Tuning a nanobody against a bacterial DUF4256 protein

The target is a bacterial DUF4256 domain-containing protein, possibly one domain of a longer chain. The site spans helical surface, a short loop and a neighboring strand.

Target sequence: MLSLLKARFEKNVNRHRGLAWADVQAKLEANPEKLWSLQEMDKTGGEPDVVGYDDKTGEYLFYDCSAESPKGRRSVCYDKEALEARKENKPKNSATALAADMGISLLTEEEYRNLQEFGKYDTKTSSWVHTPAAIRKLGGAIFCDRRYGHVFLYHNGADSYYAARGFRGSLRV

Starting nanobody: QLQLVESGGGLVQAGGSMRLSCAASRNIIGDFVGWHRQAPGKQRELVAKITEYSTGYADSVKGRFTISRDNTKNTVYLQMNSLKVEDTAVYYCAAYDPDTTESYWGQGTQVTVSS

A model of the two together, with the target as the first chain:
């Protein structure tokens, strides 16, 4: 896993302004449980990479940086409650359940927009983002994509799912 | 705030069994809860995890360790069977709250497996 992340880091220097791989590697080696979560992100097609550093906590920020929504995490509704409420055509899983099992969090809208500053993501797919409680309690959930050179936030029922919709996660190390 | 308190550690003969408990100060069904261990001079490793949806194990303990929970007691358990000397470590319970992105760790409990 470390050699894969190193190669990805070196190939995508625009994501890591001011960061040194040696420092990232030291943090990953000190936190092997976070390496496990990164391996789960990569196995599902997320291509995780470091995109920032939080000076206040001393943590590196990893996002799923695959060009499109991670292939192994598509055809999911938003959460388990929405999945269980479906009477027919239930998807096999939900975004928040998969994220919980991987030990990661869904990107917030703000984090998603930050990701889009590093490149063009979700030009053919879309990704669920963290849905505020006020929206979710009314039955909805939110997702983002990139169309016409612009990033969009839109909504659907939390129980909806599509072959071209997955989710992207974040992880702090 | 979440407090985690491990108990159940101690000395056990190789081939024996032991059950660890992790008592939480709140409901943790929605958290990623893991048992971790750190042997002297080694890096900490995740040996078992439980979420609302599934369980998982490190290859080194698969088939010997079982993670479970009792939601009425806010407690997660690690049943350790067929113990080996190399299982000697401090065992930590940890929880990750995906909504707040906060991680919480217990103080650990020592497990010593003698030959």
């Amino acid at each position: 896993m470390l050699s894969l992340l190193k190669a990805r880091f070196e190939k995508n220097v625009n994501r890591h302004r001011g960061l040194a791989w040696a420092d990232v590697q030291a943090k990953l080696e000190a936190n092997p449980e976070k390496l496990w979560s990164l391996q789960e992100m990569d196995k599902t097609g997320g291509e995780p990479d470091v995109v920032g550093y939080d000076d206040k906590t001393g943590e590196y920020l990893f996002y799923d940086c695959s060009a499109e929504s991670p292939k192994g995490r598509r055809s999911v509704c938003y959460d388990k409650e929405a999945l269980e409420a479906r009477k027919e055509n239930k998807p096999k899983n939900s975004a928040t359940a998969l994220a919980a099992d991987m030990g990661i969090s869904l990107l917030t809208e703000e984090e998603y927009r930050n990701l889009q500053e590093f490149g063009k993501y979700d030009t053919k797919t879309s990704s669920w983002v963290h849905t505020p409680a006020a929206i979710r309690k009314l039955g909805g959930a939110i997702f983002c994509d990139r169309r016409y050179g612009h990033v969009f936030l839109y909504h659907n029922g939390a129980d909806s799912y599509y072959a071209a919709r997955g989710f992207r996660g974040s992880l702090r190390v | 705030q979440l407090q985690l308190v491990e108990s159940g550690g101690g000395l056990v003969q190789a081939g024996g069994s032991m059950r660890l408990s992790c008592a939480a100060s709140r409901n943790i069904i929605g958290d990623f809860v893991g048992w971790h261990r750190q042997a002297p001079g080694k890096q900490r490793e995740l040996v078992a995890k439980i979420t609302e949806y599934s369980t998982g194990y490190a290859d080194s303990v698969k088939g010997r360790f079982t993670i479970s929970r009792d939601n009425t007691k806010n407690t997660v358990y690690l049943q350790m069977n067929s113990l080996k000397v190399e299982d000697t470590a401090v065992y930590y319970c940890a929880a990750y709250d995906p909504d707040t992105t906060e991680s919480y760790w217990g103080q650990g409990t020592q497990v010593t497996v003698s030959s």

Numbering runs sequentially along each chain rather than by an antibody scheme. At the start, the binder's framework lies against target E33 and W36, its CDR2 loop gathers around target D101, and its CDR3 loop meets target G103, I104 and S105. All structures and binding effects here are computed estimates that await experimental testing. Each mutant is made from the current lead, the best design so far.

1. Binder S54 hydrogen-bonds to target D101, while binder P98 makes a backbone hydrogen bond to target S105, which binder T101 grazes. Is binding better after S54->T + P98->F + T101->V, or not? Prediction: No, it is far worse. The mutant has no reliable bound structure, and the blame cannot be divided among the three replacements.

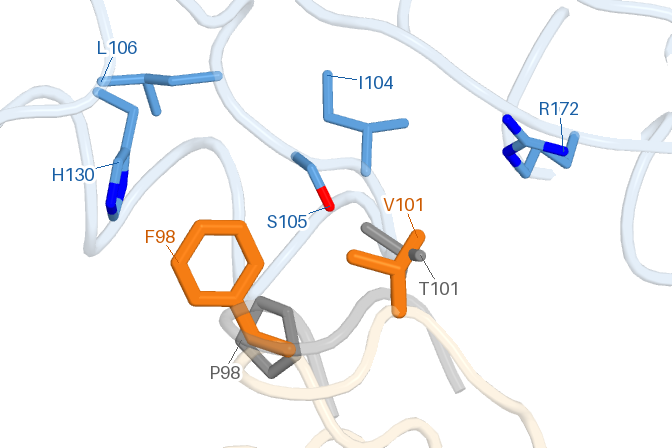
P98->F and T101->V are overlaid on the lead's pose near target I104, S105 and R172, with old side chains gray, new ones orange and target residues blue. Throughout, dashed lines are the polar contacts of just the one model drawn; the text follows the consensus of the predictions, so the two can differ.

2. Binder Y96 rests on target G103 and I104 and hydrogen-bonds to S105, the residue that binder P98 and T101 also meet. Is Y96->R + P98->F + T101->V a good idea or a bad one? Prediction: Neither, really. Modelled binding holds about steady, and the starting design stays the lead. R96 hydrogen-bonds to target S37 and lies against G103 and the like-charged K34. Binder F98 sits on target A100, and binder V101 makes only glancing contact. Gains and losses may be cancelling.

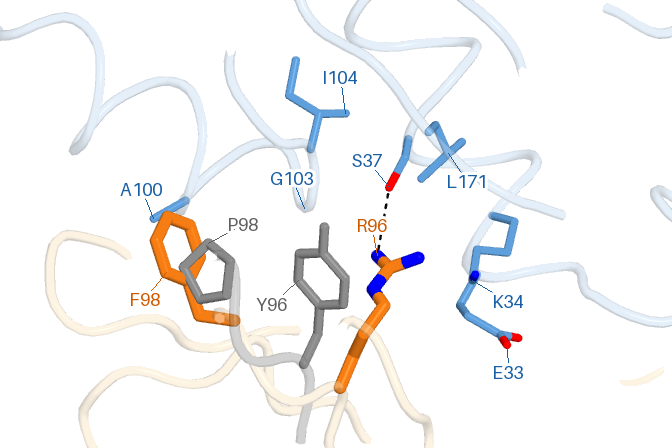
Y96->R and P98->F appear with target K34, S37, A100 and G103.

3. Binder Y53, in CDR2, lies across target K80, A97, A100 and D101. Which word fits binding after Y53->H, stronger or weaker? Prediction: Weaker, by a wide margin. No dependable complex emerges. Histidine's smaller, more polar ring probably covers the two alanines and the lysine's hydrocarbon stem less well.

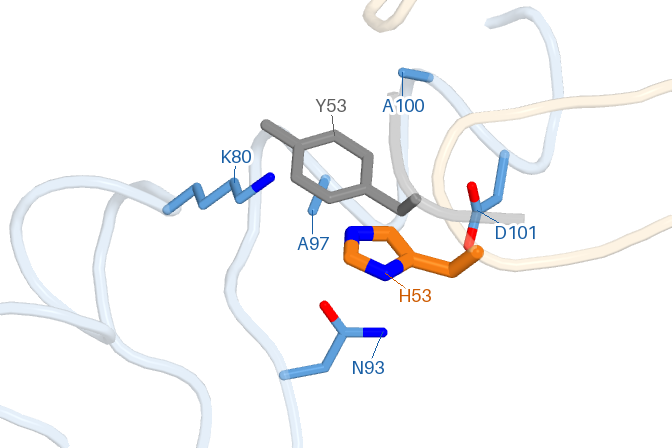
Y53->H is shown among target K80, A97, A100 and D101.

4. Binder F32, in CDR1, contacts target W36, D101 and G103. Binder T51 hydrogen-bonds to target D101, and binder Y96 covers the target loop. What does F32->M + T51->Q + Y96->S do to target engagement? Prediction: Probably much weaker engagement. The binder finds no convincing placement. Losing two aromatic rings and lengthening a hydrogen-bonding side chain could each contribute.

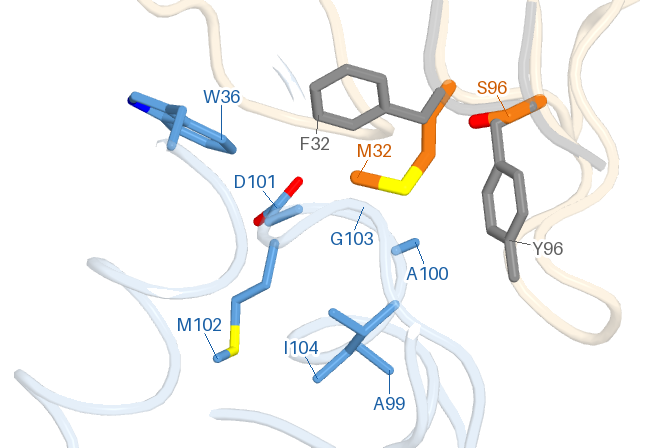
F32->M and Y96->S are overlaid on the lead's pose beside target W36, D101, G103 and I104.

5. Binder T51 offers a short hydroxyl side chain to target D101. Suppose you are considering ordering T51->K: does it bind better or worse than the current lead? Prediction: Far worse. The bound arrangement becomes uncertain. Lysine beside aspartate looks attractive on paper, but its long chain may overshoot a partner that threonine reaches neatly.

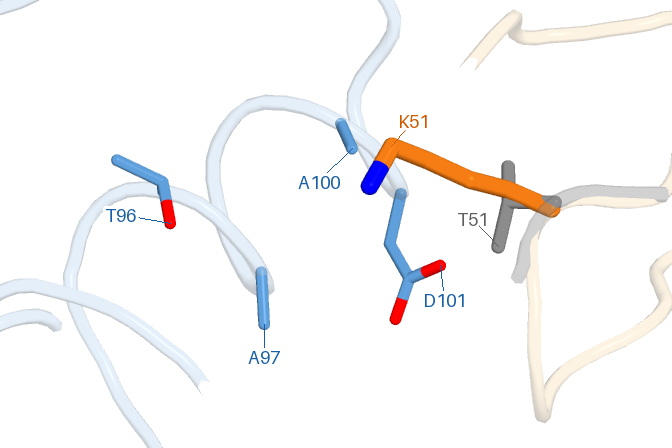
T51->K is overlaid on the lead's pose near target A97, A100 and D101.

6. Binder S54 bonds to target D101, binder Y96 touches target G103 through S105, and binder D97 has no lasting contact. Would S54->G + Y96->W + D97->N hurt how the binder sticks? Prediction: Yes, it is expected to hurt badly. There is no trustworthy structure to inspect. Glycine removes a hydroxyl that serves target D101, a plausible cost, though nothing isolates it.

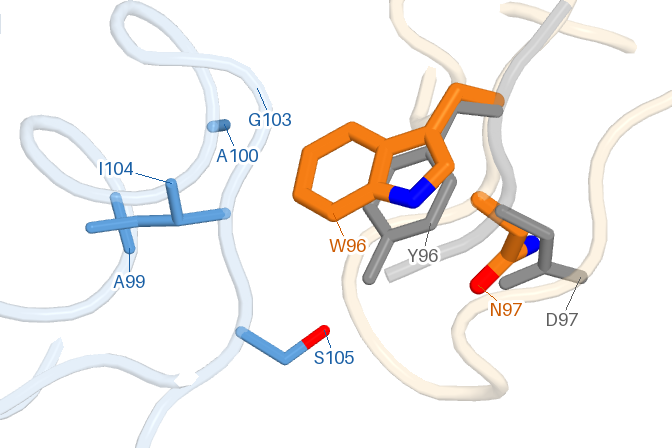
Y96->W and D97->N are overlaid on the lead's pose by target G103, I104 and S105.

7. Binder K49, in CDR2, forms a salt bridge with target D101 and hydrogen-bonds to its backbone. Does K49->G improve binding, or not? Prediction: It does not; binding is far worse. The mutant settles into no clear position. Removing the whole side chain probably leaves a gap at the interface, with nothing to replace the lost contacts.

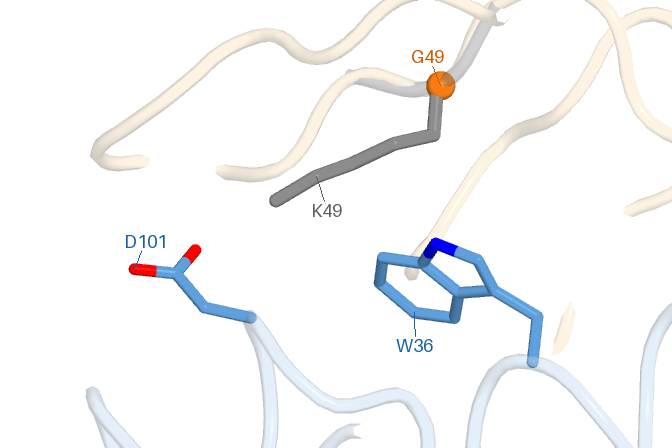
K49->G is overlaid on the lead's pose next to target W36 and D101.

8. The ring of binder Y53 covers target A97 and A100, along with K80 and D101. Good idea or bad for binding: Y53->S? Prediction: Bad idea; computed binding drops sharply. No credible complex forms in the model. Serine keeps a hydroxyl and histidine keeps a ring, yet neither substitutes, which suggests that this patch needs tyrosine's broad surface.

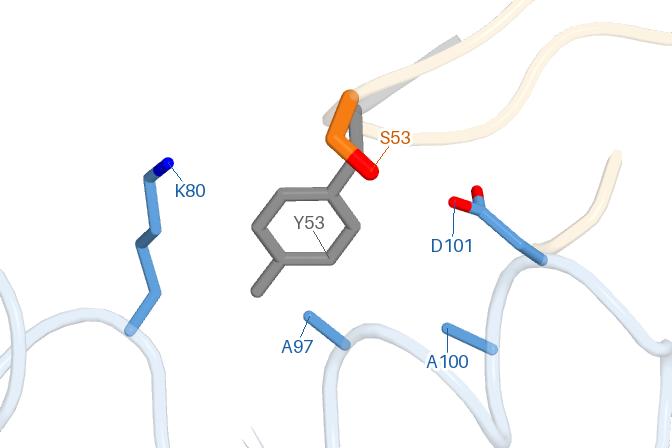
Y53->S is overlaid on the lead's pose against target K80, A97, A100 and D101.

9. Binder Y96 leans on target G103 and I104 and hydrogen-bonds to S105. With Y96->W alone, is binding stronger or weaker? Prediction: Stronger, and this mutant becomes the current lead. W96 still lies on target G103 and I104, although the hydrogen bonds from binder positions 96 and 98 to target S105 disappear. The larger ring may cover the loop well enough to repay that loss. The setback in mutant 6 therefore probably involves the accompanying replacements.

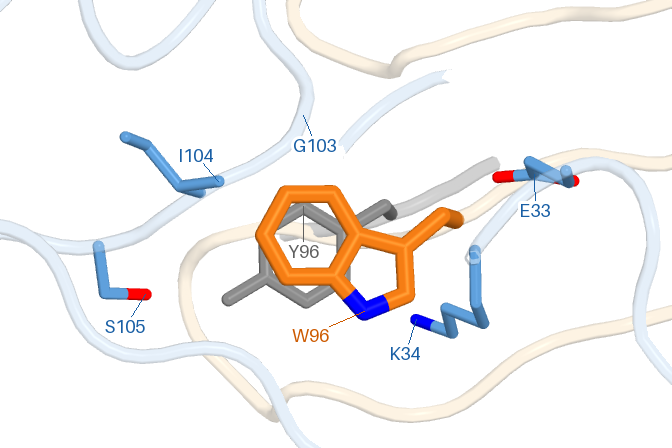
Y96->W appears with target K34, G103, I104 and S105.

10. Binder W96 now presses against target G103 and I104. What follows for target engagement from W96->R? Prediction: Probably stronger engagement, so R96 is carried forward. Arginine hydrogen-bonds to target S37 and the backbones of E33 and G103, and lies along K34. Nearby, binder P98 and D99 gain backbone hydrogen bonds to target S105, and binder T101 gains one to target K34. This network seems to outweigh having two positive charges close together. It also suggests that the other replacements in mutant 2 mask a benefit from arginine.

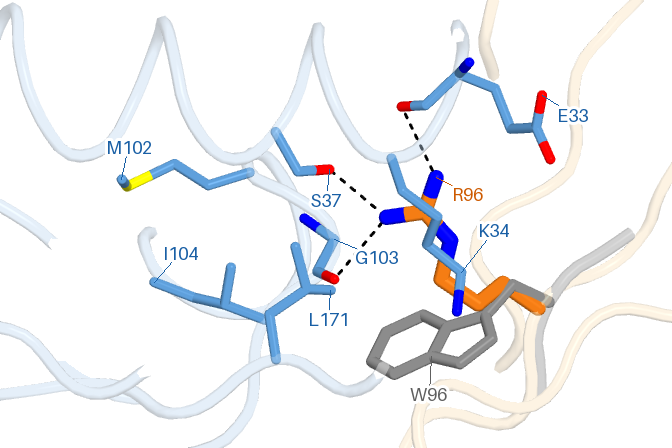
W96->R is shown with target E33, K34, S37 and G103.

11. Binder D31 has no persistent contact, binder F32 sits against target W36 and D101 through G103, and binder K49 pairs with target D101. If you order D31->Y + F32->L + K49->R, should you expect better or worse binding than the current lead? Prediction: Better, and all three replacements join the lead. Y31 remains without a steady partner, L32 only brushes the target, and R49 lies on target W36 instead of forming the salt bridge. Binder S103 gains packing and a hydrogen bond with target E33. These mixed changes do not clearly explain the gain, and no single replacement can take credit. The salt bridge, at least, appears dispensable in this setting.

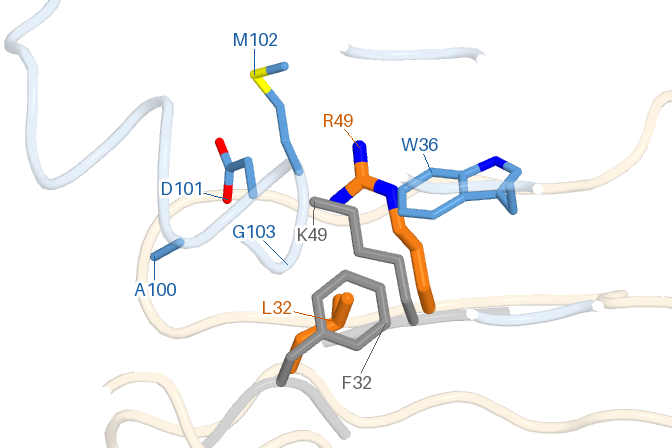
F32->L and K49->R appear beside target W36, D101, M102 and G103.

12. Binder R49 rests on target W36, and binder R96 bonds to target E33, S37 and G103. Binder T101 now contacts target I104 and L171, with hydrogen bonds to K34 and R172. Would R49->I + R96->L + T101->E harm the binder's grip? Prediction: Yes, severely. The model cannot place this mutant reliably. Leucine cannot make arginine's side-chain hydrogen bonds, a likely cost, but the other two replacements may matter too.

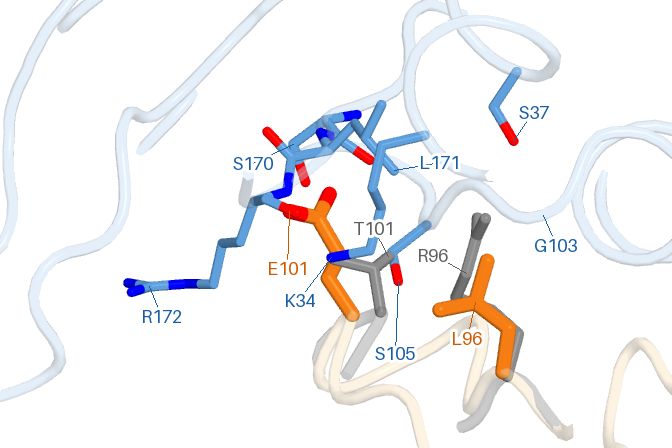
T101->E and R96->L are overlaid on the lead's pose near target K34, S37, L171 and R172.

13. Binder R96 links target S37 with the backbones of E33 and G103. In the current lead, is binding better after R96->W, or not? Prediction: No, it is far worse. Tryptophan returns to target G103 and I104 without those hydrogen bonds. Binder D99 loses its bond to target S105, and binder T101 loses its hold on target K34 and I104. Arginine apparently helps position the rest of CDR3.

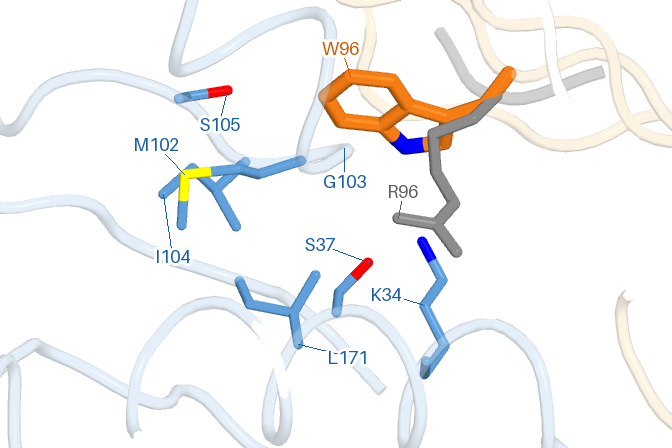
R96->W is shown among target K34, S37, G103, I104 and S105.

14. Binder R96 makes its hydrogen bonds while lying against target K34 and G103. Is R96->K a good or a bad idea for binding? Prediction: Bad idea; expected affinity falls steeply. No well-defined complex remains. Lysine keeps the charge but lacks the flat, branched guanidinium group, so it probably bears the repulsion from target K34 without bridging the same acceptors.

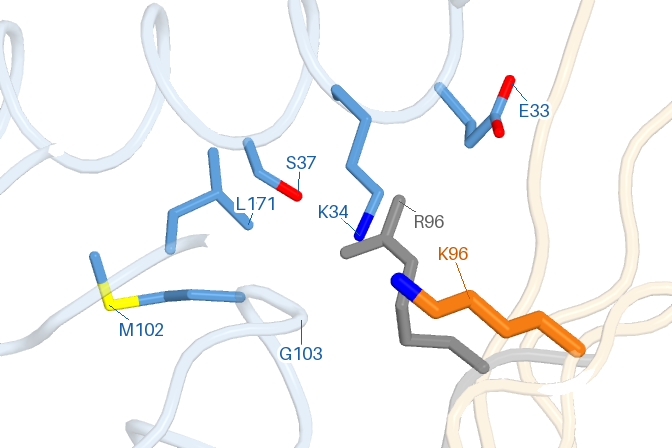
R96->K appears with target E33, K34, S37 and G103.

15. Binder T101 nestles against target I104 and L171, hydrogen-bonds to the backbone of R172, and shares a backbone bond with K34. Choose the word for binding after T101->V: stronger or weaker? Prediction: Weaker, so threonine stays. V101 keeps only the bond to target K34, and binder P98 and D99 lose theirs to target S105. Binder R49 gains contact with target D101, and the charge of binder R96 no longer crowds target K34, but that is not enough. Valine is about the size of threonine, so the missing hydroxyl is the likely cause.

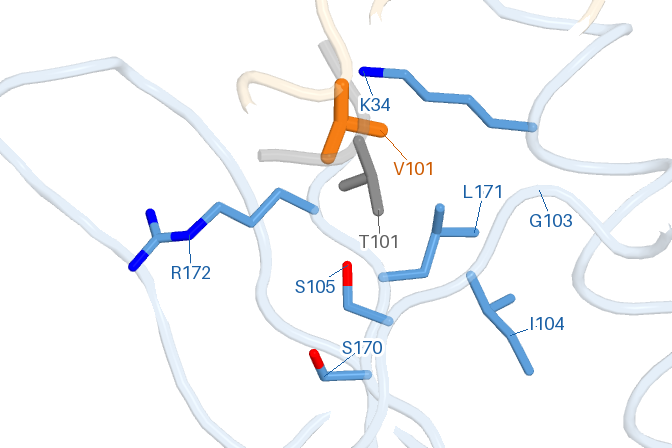
T101->V is shown near target K34, I104, L171 and R172.

The best design overall is mutant 11, which differs from the start by D31->Y + F32->L + K49->R + Y96->R. It is predicted to bind far better than the starting nanobody, and its interface is modelled with confidence.

Final sequence: QLQLVESGGGLVQAGGSMRLSCAASRNIIGYLVGWHRQAPGKQRELVARITEYSTGYADSVKGRFTISRDNTKNTVYLQMNSLKVEDTAVYYCAARDPDTTESYWGQGTQVTVSS

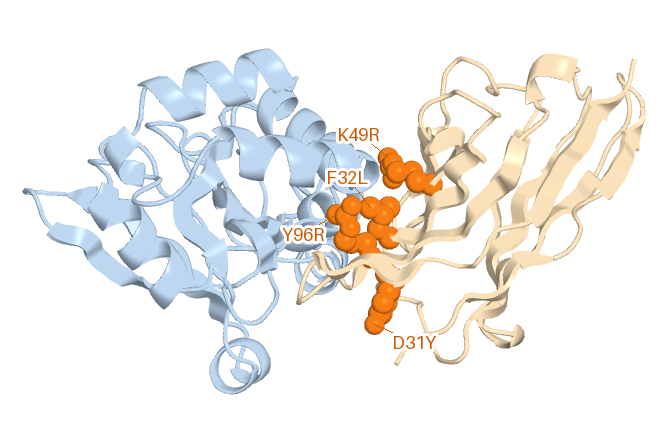
The whole final complex has the target in pale blue and the binder in pale orange, with side chains that differ from the start as orange spheres.

Against this target, the predictions favor arginine at binder position 96, where it can hydrogen-bond to target S37 and the backbones of E33 and G103 at once. They favor threonine at 101, beside target I104, L171 and R172, and a CDR3 shape that lets binder P98 and D99 reach target S105. In CDR2 they favor tyrosine at 53 over the target's alanine patch, and short hydroxyl side chains at 51 and 54 for target D101, although 54 is tested only in combinations. Position 49 appears to suit a long, basic side chain that reaches target W36 or D101. Binder H36, S103 and W105 on target E33, and binder L46 on target W36, round out the interface but are never varied.

The predictions argue against shrinking binder Y53, stripping position 49 to glycine, or removing the hydroxyl from T101. They also warn against choosing by charge alone: lysine fares poorly both at 51, where it would face an acid, and at 96, where it preserves arginine's charge.